# Refining a minibinder against an archaeal CBS domain protein

The starting design was a 64-residue minibinder with two helices joined by an acidic loop. The helices lay along a largely hydrophobic surface of the target, a CBS domain-containing protein from Archaea, while the loop faced a cluster of its arginines. All structures and binding outcomes here were computed, and none came from an assay.

Target sequence: MWQTAKVKDVVKSPLISVEEGSSVIEAAKVMAERKISGIVITNKGKPVGLVTERDIVSKVVAAGKDPSRTSVKEVMSKPLITIDIEATLLEAVDLMNRKKVRRLLVTRDDEVIGLFTIRDVLALSRICAYCGKPIKPLLPSQPQSEADIIIECSCGAVYMQECAKTVVYCIYCSRKLVTEVYYPPPEDTFSG

Starting design: QLAWARNPNGPNGKLFKMYQEAQAILKKVYASDDDDDIDIQEVVRIILLMFEFRAELRRRRRRR

Backbone model:
């Protein structure tokens, strides 16, 4: 049976947001710290809008407004488009295309639990050359340095560590895959 | 070994070509500076290539 990747495989929780009374500069600081290009605006915890980097540039900076004195409510985008957490990636991208948006609010039982972006679809599109599973699902609880080990062959093929250990040699170019990974400071035991 | 992997008419050549195309488009789209500039049609194509690649992998594992 076919496996269809779903929004739940990449949704980021908890939702990163600021209250609608927050200034644009406060929102921009959160966006910079969290490395996000769009931030959800809430009213008493309920999502009411979205502010993107493009919104800040076009509606605040280019408009000559003071970011410290402009509230996010004044510049937020109103189309809050939602998608169920059980939706497929194709359903999500189709909705983005029809509504001309690049971000969707993710719901579970009508409760907003996260944000899904067009770039998150791409995170599931990087697949292991051997098993075909997505290599980097965005799992908020995983340590970034240990669980996300990716083995790349010089030919461009990428593998999950487990699959690289299984095949030992790239299935496309036959070069040996370097699967010995350790963290500093142990060294002296490189194998090439 | 590289020759058979790159043969477009061989069984591994088709699989390799699908994989390479998907990864090349992915790399191109990841290079975009702004999510609003991402071409949705290329994203659709990546998803469809991913499904076809995975379906082909499953077919090969079930063959005799």
């Amino acid at each position: 049976m076919w496996q269809t990747a779903k929004v739940k495989d990449v949704v980021k929780s908890p939702l990163i947001s600021v209250e609608e009374g927050s200034s644009v500069i406060e929102a921009a600081k959160v966006m910079a710290e969290r490395k996000i290009s769009g931030i959800v605006i809430t009213n008493k915890g309920k999502p009411v809008g979205l502010v993107t980097e493009r919104d800040i540039v076009s509606k605040v900076v280019a408009a000559g407004k003071d970011p410290s004195r402009t509230s996010v409510k004044e510049v937020m985008s109103k189309p809050l488009i939602t998608i169920d957490i059980e939706a497929t990636l194709l359903e999500a991208v189709d909705l983005m295309n029809r509504k001309k948006v690049r971000r969707l609010l993710v719901t579970r039982d009508d409760e907003v639990i996260g944000l899904f972006t067009i770039r998150d679809v791409l995170a599931l599109s990087r697949i292991c050359a051997y098993c075909g599973k997505p290599i980097k699902p965005l799992l908020p609880s995983q340590p970034q340095s240990e669980a996300d080990i990716i083995i790349e062959c010089s030919c461009g093929a990428v593998y999950m560590q487990e699959c690289a250990k299984t095949v030992v040699y790239c299935i496309y170019c036959s070069r040996k895959l370097v699967t010995e990974v350790y963290y500093p400071p142990p060294e002296d035991t490189f194998s090439g | 070994q590289l020759a058979w992997a790159r043969n477009p008419n061989g069984p591994n050549g088709k699989l390799f070509k699908m994989y390479q195309e998907a990864q090349a488009i992915l790399k191109k789209v990841y290079a975009s500076d702004d999510d609003d500039d991402i071409d949705i049609q290329e994203v659709v194509r990546i998803i469809l290539l991913m499904f076809e690649f995975r379906a082909e992998l499953r077919r090969r594992r079930r063959r005799r």

Each trial made replacements in the parent sequence, meaning the best binder design up to that point.

## Trial 1: Q1K, Y19F, D37E

Binder Q1 grazed target Y172 and S174, Y19 hydrogen-bonded to the backbone of target I127 and V158, and D37 paired with target R54. Benchmarked against the parent sequence, the variant ranked lower for predicted binding and was dropped. It could not be placed reliably. Phenylalanine lacks tyrosine's bonding hydroxyl, but any of the replacements could have been responsible.

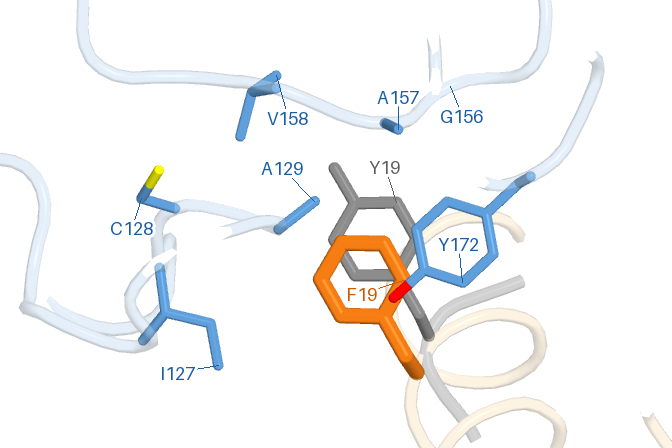
Y19F near target I127, A129 and V158, with the old side chain gray, the new one orange and target residues blue. Only one of the repeated predictions is pictured each time, with dashes for its possible hydrogen bonds; the text follows the consensus of the predictions, so the two can differ.

## Trial 2: I40F, F53Y, R61D

In helix 2, I40 rested against target M96, N97 and R102, F53 covered target I127 and A129, and R61 bonded to the target's Y130 backbone. The variant's modelled grip was about as tight as before, so the parent stayed. F40 also reached target I118, and Y53 hydrogen-bonded to target A129 and Y172. D61 lost contact, and binder D36 lost its salt bridge to target R103, perhaps cancelling those gains.

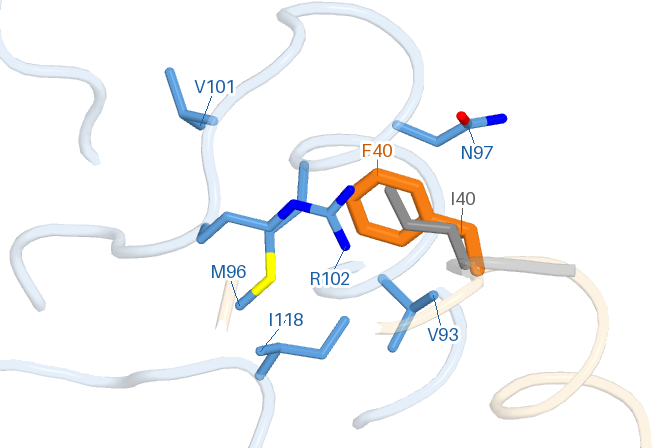
I40F beside target M96, N97, R102 and I118.

## Trial 3: F16M, I40T, F53Y

Binder F16 leaned on target Y172, while I40 and F53 sat as before. The predicted interaction roughly kept the parent's strength, and nothing was carried forward. M16 still met target Y172, Y53 repeated its hydrogen bonds, and T40 traded contact with target M96 for a bond to N97. Position 40 seemed to accept quite different side chains.

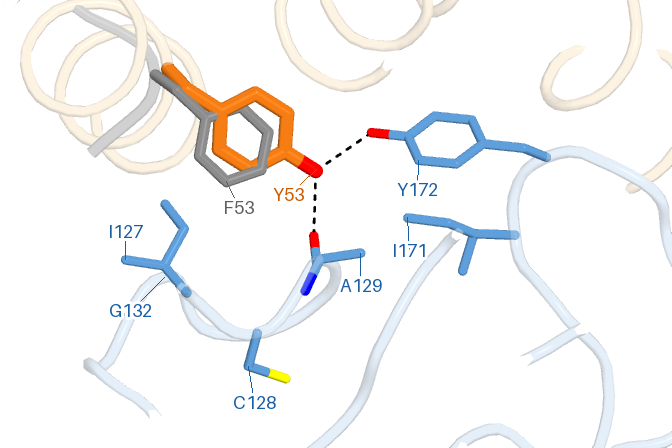
F53Y beside target I127, A129 and Y172.

## Trial 4: L15Y, F16H, D36T

Binder L15 brushed target Y172 alongside F16, and D36 formed salt bridges with target R54 and R103. The variant ranked below the parent for predicted binding and was discarded. Its placement was uncertain, though removing a negative charge beside arginines was a plausible cost.

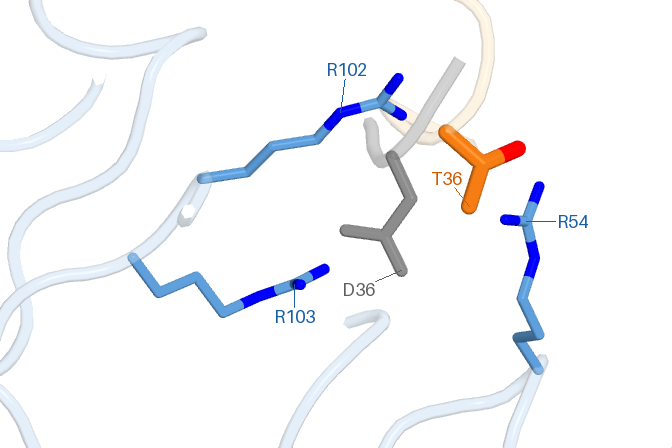
D36T near target R54, R102 and R103.

## Trial 5: L15M

Binder L15, with its faint contact to target Y172, was now replaced alone. The computed grip was essentially unchanged, and leucine stayed. M15 made no lasting contact, suggesting a peripheral position.

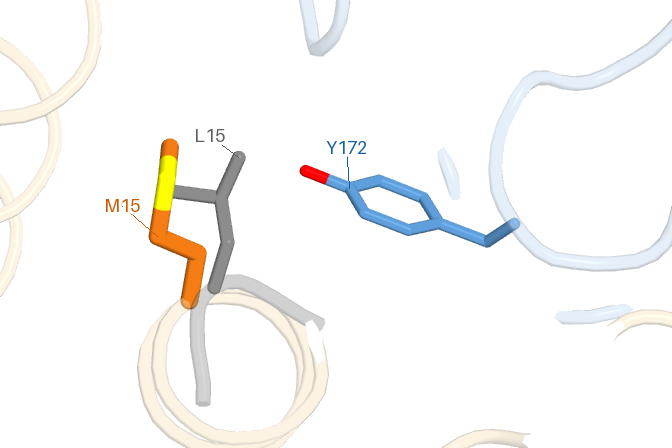
L15M near target Y172.

## Trial 6: Y19H

Besides its hydrogen bonds, binder Y19 lay against target I127, A129 and A157. The variant's predicted interaction was about as strong as the parent's, which was retained. H19 kept the bond to target I127 but lost the one to V158. A smaller polar ring apparently did much the same job.

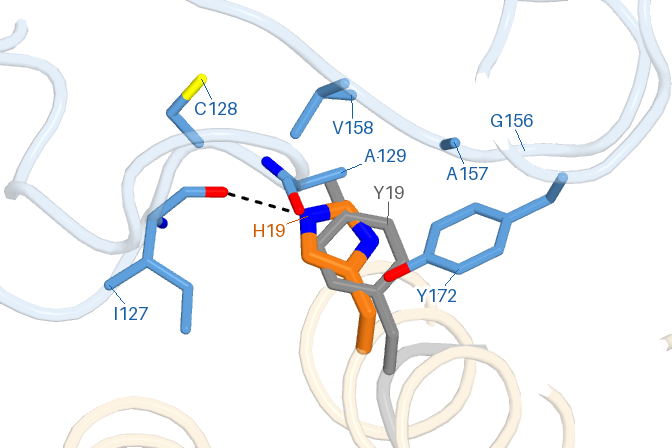
Y19H among target I127, A129, A157 and V158.

## Trial 7: Q20R, F51Y, R58F

Binder Q20 and R58 only skimmed target C155 and M1, respectively, while F51 touched target T4 and L90. The variant ranked level with the parent for predicted binding and was not adopted. Y51 exchanged target T4 for W2, and R20 and F58 found no steady partners, so little seemed to be gained or lost.

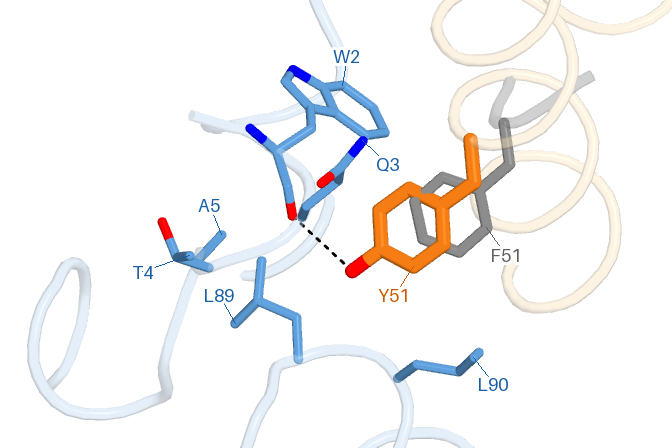
F51Y near target W2, T4 and L90.

## Trial 8: D35Y, I40L, V43I

Binder D35 paired with target R103 and R119, I40 lay by target M96, and V43 nestled among target V93, I118, V121 and L122. The modelled grip was looser than before, and the parent stood. No dependable pose emerged. Losing the charge at 35 or crowding the site at 43 could each have contributed.

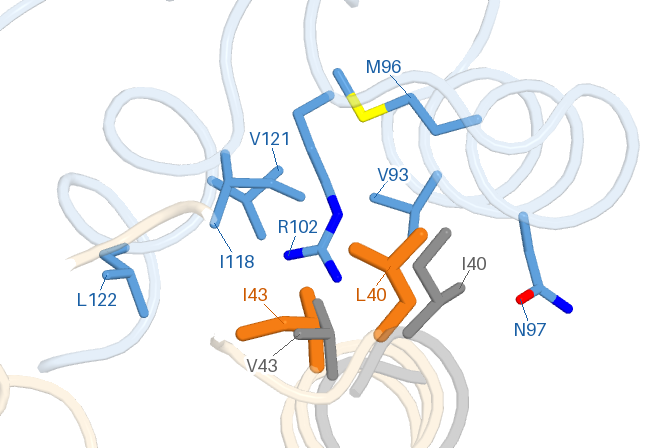
I40L and V43I near target V93, M96, I118, V121 and L122.

## Trial 9: D35Y, V43K, I46S

The arginine-bound D35 and enclosed V43 were replaced again, along with I46, which grazed target L122 and S125. The predicted interaction lost much of the parent's strength, and the variant was dropped. Its pose was again unresolved. Forcing lysine's charge into a hydrophobic site probably compounded the loss of aspartate.

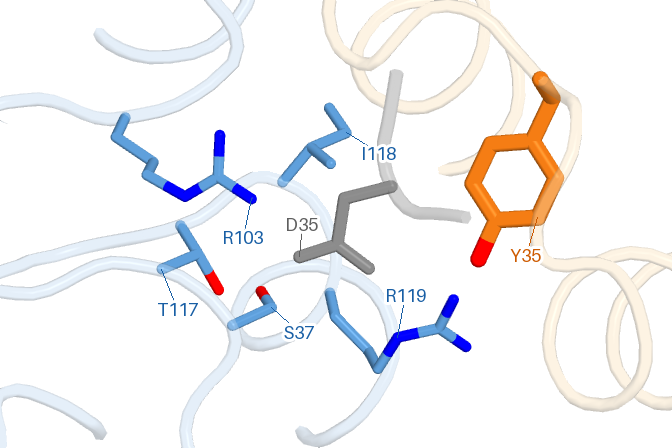
D35Y near target S37, R103 and R119, with the variant laid onto the parent's pose.

## Trial 10: A3P, L26W, D36E

Binder A3 had no steady partner, L26 in helix 1 touched target L122, S125 and R126, and D36 bridged target R54 and R103. The variant ranked far higher for predicted binding and became the parent sequence. W26 lay against target S125 and R126 and hydrogen-bonded to the L122 backbone. E36 kept only the salt bridge to target R103, and P3 stayed clear. Tryptophan's broad ring and donor nitrogen offered a plausible explanation, but no replacement was tested alone.

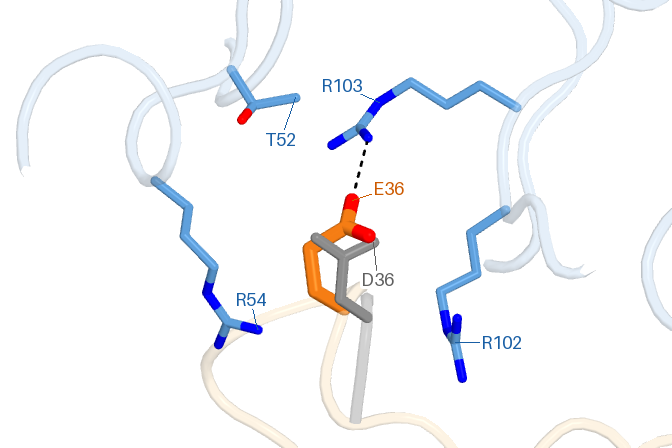
D36E near target R54, R102 and R103.

## Trial 11: L2K, Y19K, F51H

In the new parent, L2 touched target I171, F51 touched target Q3, and Y19 held its backbone bonds. The computed grip was far looser than before, so the variant was discarded. H51 met target W2 and Q3, but K2 and K19 made only glancing contacts. Binder F16 also left target Y172, and W26 lost its hydrogen bond. Without a ring at 19, helix 1 may have been poorly seated.

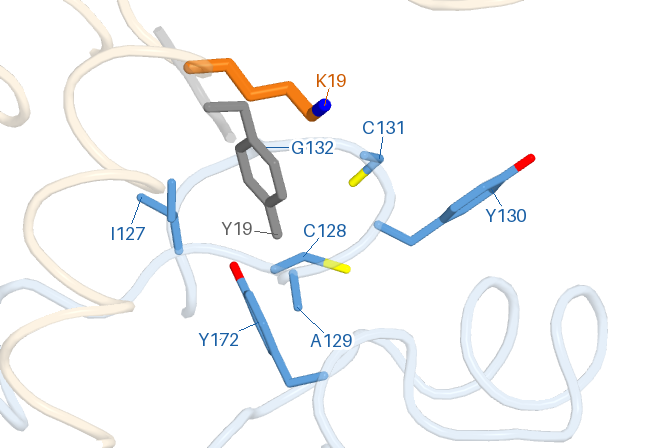
Y19K near target I127, A129 and Y130.

## Trial 12: Y30P, D34I, E36Q

The binder's Y30 backbone bonded to target R119, while D34 and E36 paired with target R54 and R103, respectively. The predicted interaction was far weaker than the parent's, which remained. P30 kept the backbone bond, but I34 and Q36 lost the salt bridges, and binder D35 let go of target R119. Stripping charge from the loop probably hurt, and proline may have distorted helix 1.

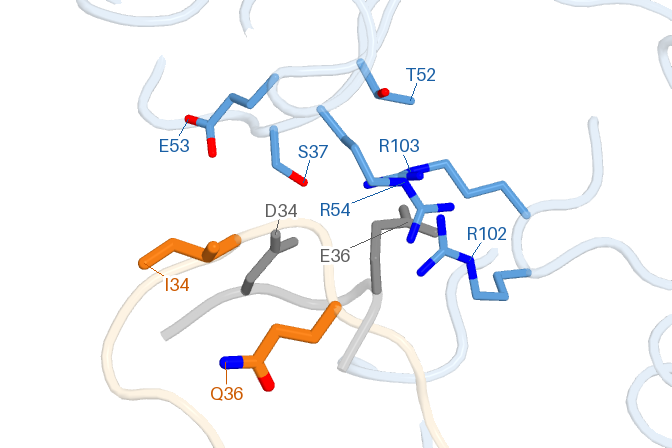
E36Q and D34I near target R54, R102 and R103.

## Trial 13: I47V

Binder I47, in helix 2, rested on target L89 and V93. The variant ranked higher for predicted binding and became the parent. V47 additionally reached target L90, and binder I40 gained target I118, although M50 left target S125. The smaller side chain may have let the helix settle more snugly.

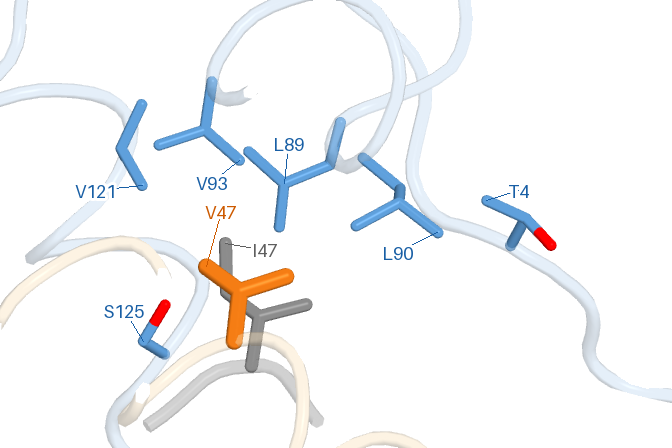
I47V against target L89, L90 and V93.

## Trial 14: F16Y, K27M, M50Q

Binder F16 touched target Y172, K27 paired with target E152, and M50 lay on target I127. The modelled grip was much as before, and the parent was kept. Y16 held its contact and M27 lost the salt bridge. Q50 bonded to the target's S125 backbone, possibly compensating.

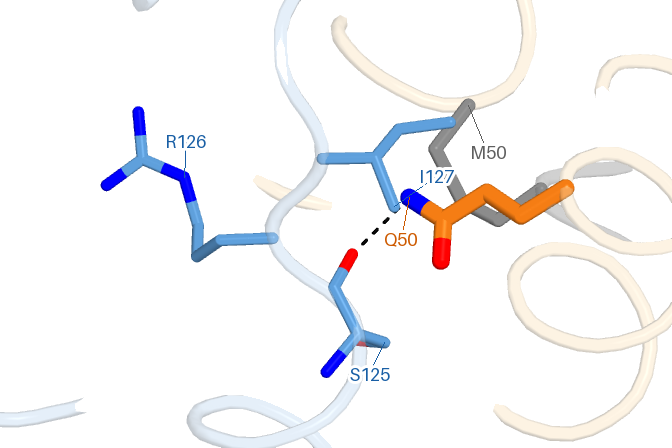
M50Q beside target S125, R126 and I127.

## Trial 15: Y19H, S32M, R58A

Binder Y19 bonded to target I127 and V158, the S32 backbone bonded to target R119, and R58 brushed target M1 and W2. The predicted interaction roughly matched the parent's, so nothing was adopted. H19 bonded to the backbone of target I127 and A129, and A58 had no partner. M32 preserved the bond to target R119, as expected for a main-chain contact.

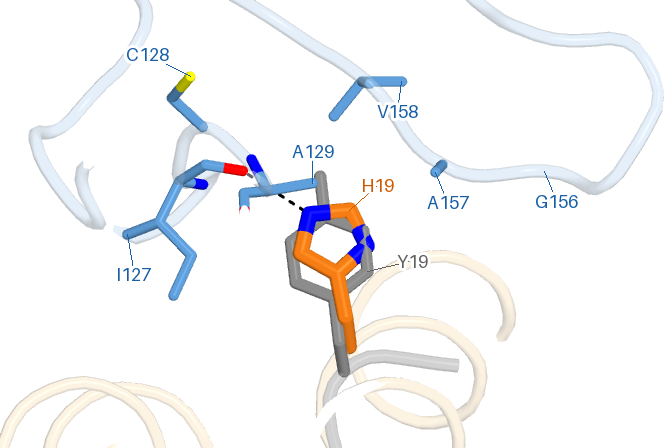
Y19H among target I127, A129, A157 and V158.

## Trial 16: V44K, M50V, R58Y

Along helix 2, V44 touched target V93 and N97, M50 touched target I127, and R58 skimmed target M1 and W2. The variant ranked above the parent for predicted binding and replaced it. K44 stayed against target V93 and formed a salt bridge with D94. V50 met target S125 and I127, and Y58 rested on target M1. Any might have helped, and lysine seemed suited to this border between hydrophobic and acidic surface.

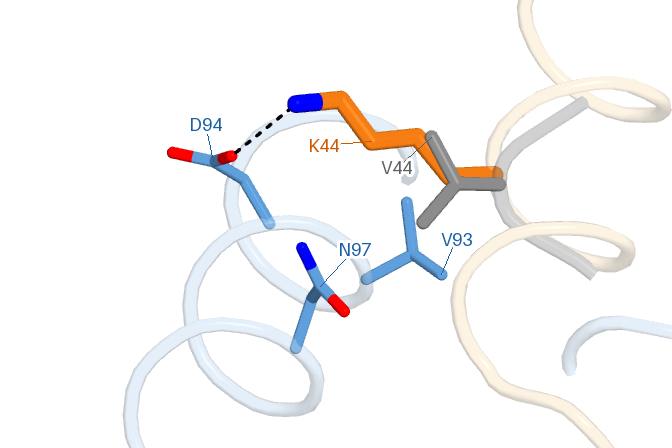
V44K near target V93, D94 and N97.

## Trial 17: L15M, F51E, F53Y

Binder L15 and F51 only brushed target Y172 and T4, respectively, while F53 covered target I127 and A129. The computed grip was about the same, and the parent stayed. M15 remained marginal, E51 met target W2, and Y53 again hydrogen-bonded to target A129 and Y172. The contacts did not explain why these bonds never accompanied a gain.

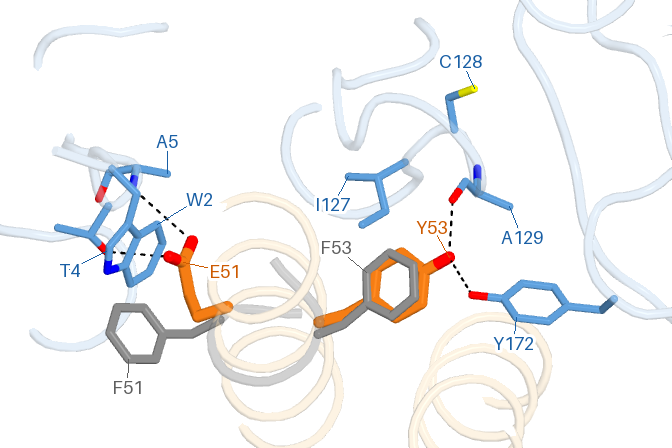
F53Y and F51E near target W2, T4, A129 and Y172.

## The final design

The best design came from trial 16 and carried A3P, L26W, D36E, V44K, I47V, M50V and R58Y. Its predicted binding ranked far above the start's, with a confidently modelled interface.

Final sequence: QLPWARNPNGPNGKLFKMYQEAQAIWKKVYASDDDEDIDIQEVKRIVLLVFEFRAELYRRRRRR

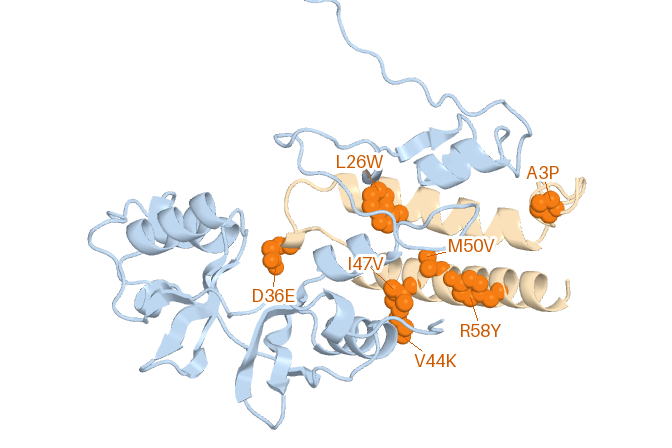
The final complex, with the target pale blue, the binder pale orange and side chains that differ from the start as orange spheres.

## What this target wants from a binder

The predictions favored an acidic loop at binder positions 34 to 37, facing target R54, R103 and R119. On helix 1, they favored a hydrogen-bonding ring at 19, either tyrosine or histidine, and tryptophan at 26 beside target L122. On helix 2, compact valines at 43, 47 and 50 suited the surface formed by target L89, L90, V93, V121 and I127, with lysine at 44 reaching target D94. Binder positions 15, 40, 51 and 53 tolerated some variation.

The predictions disfavored variants that removed loop charge, put lysine at 43 or replaced Y19 with lysine or phenylalanine. These lessons mostly came from combined replacements, and I47V was the only predicted gain isolated to a single change.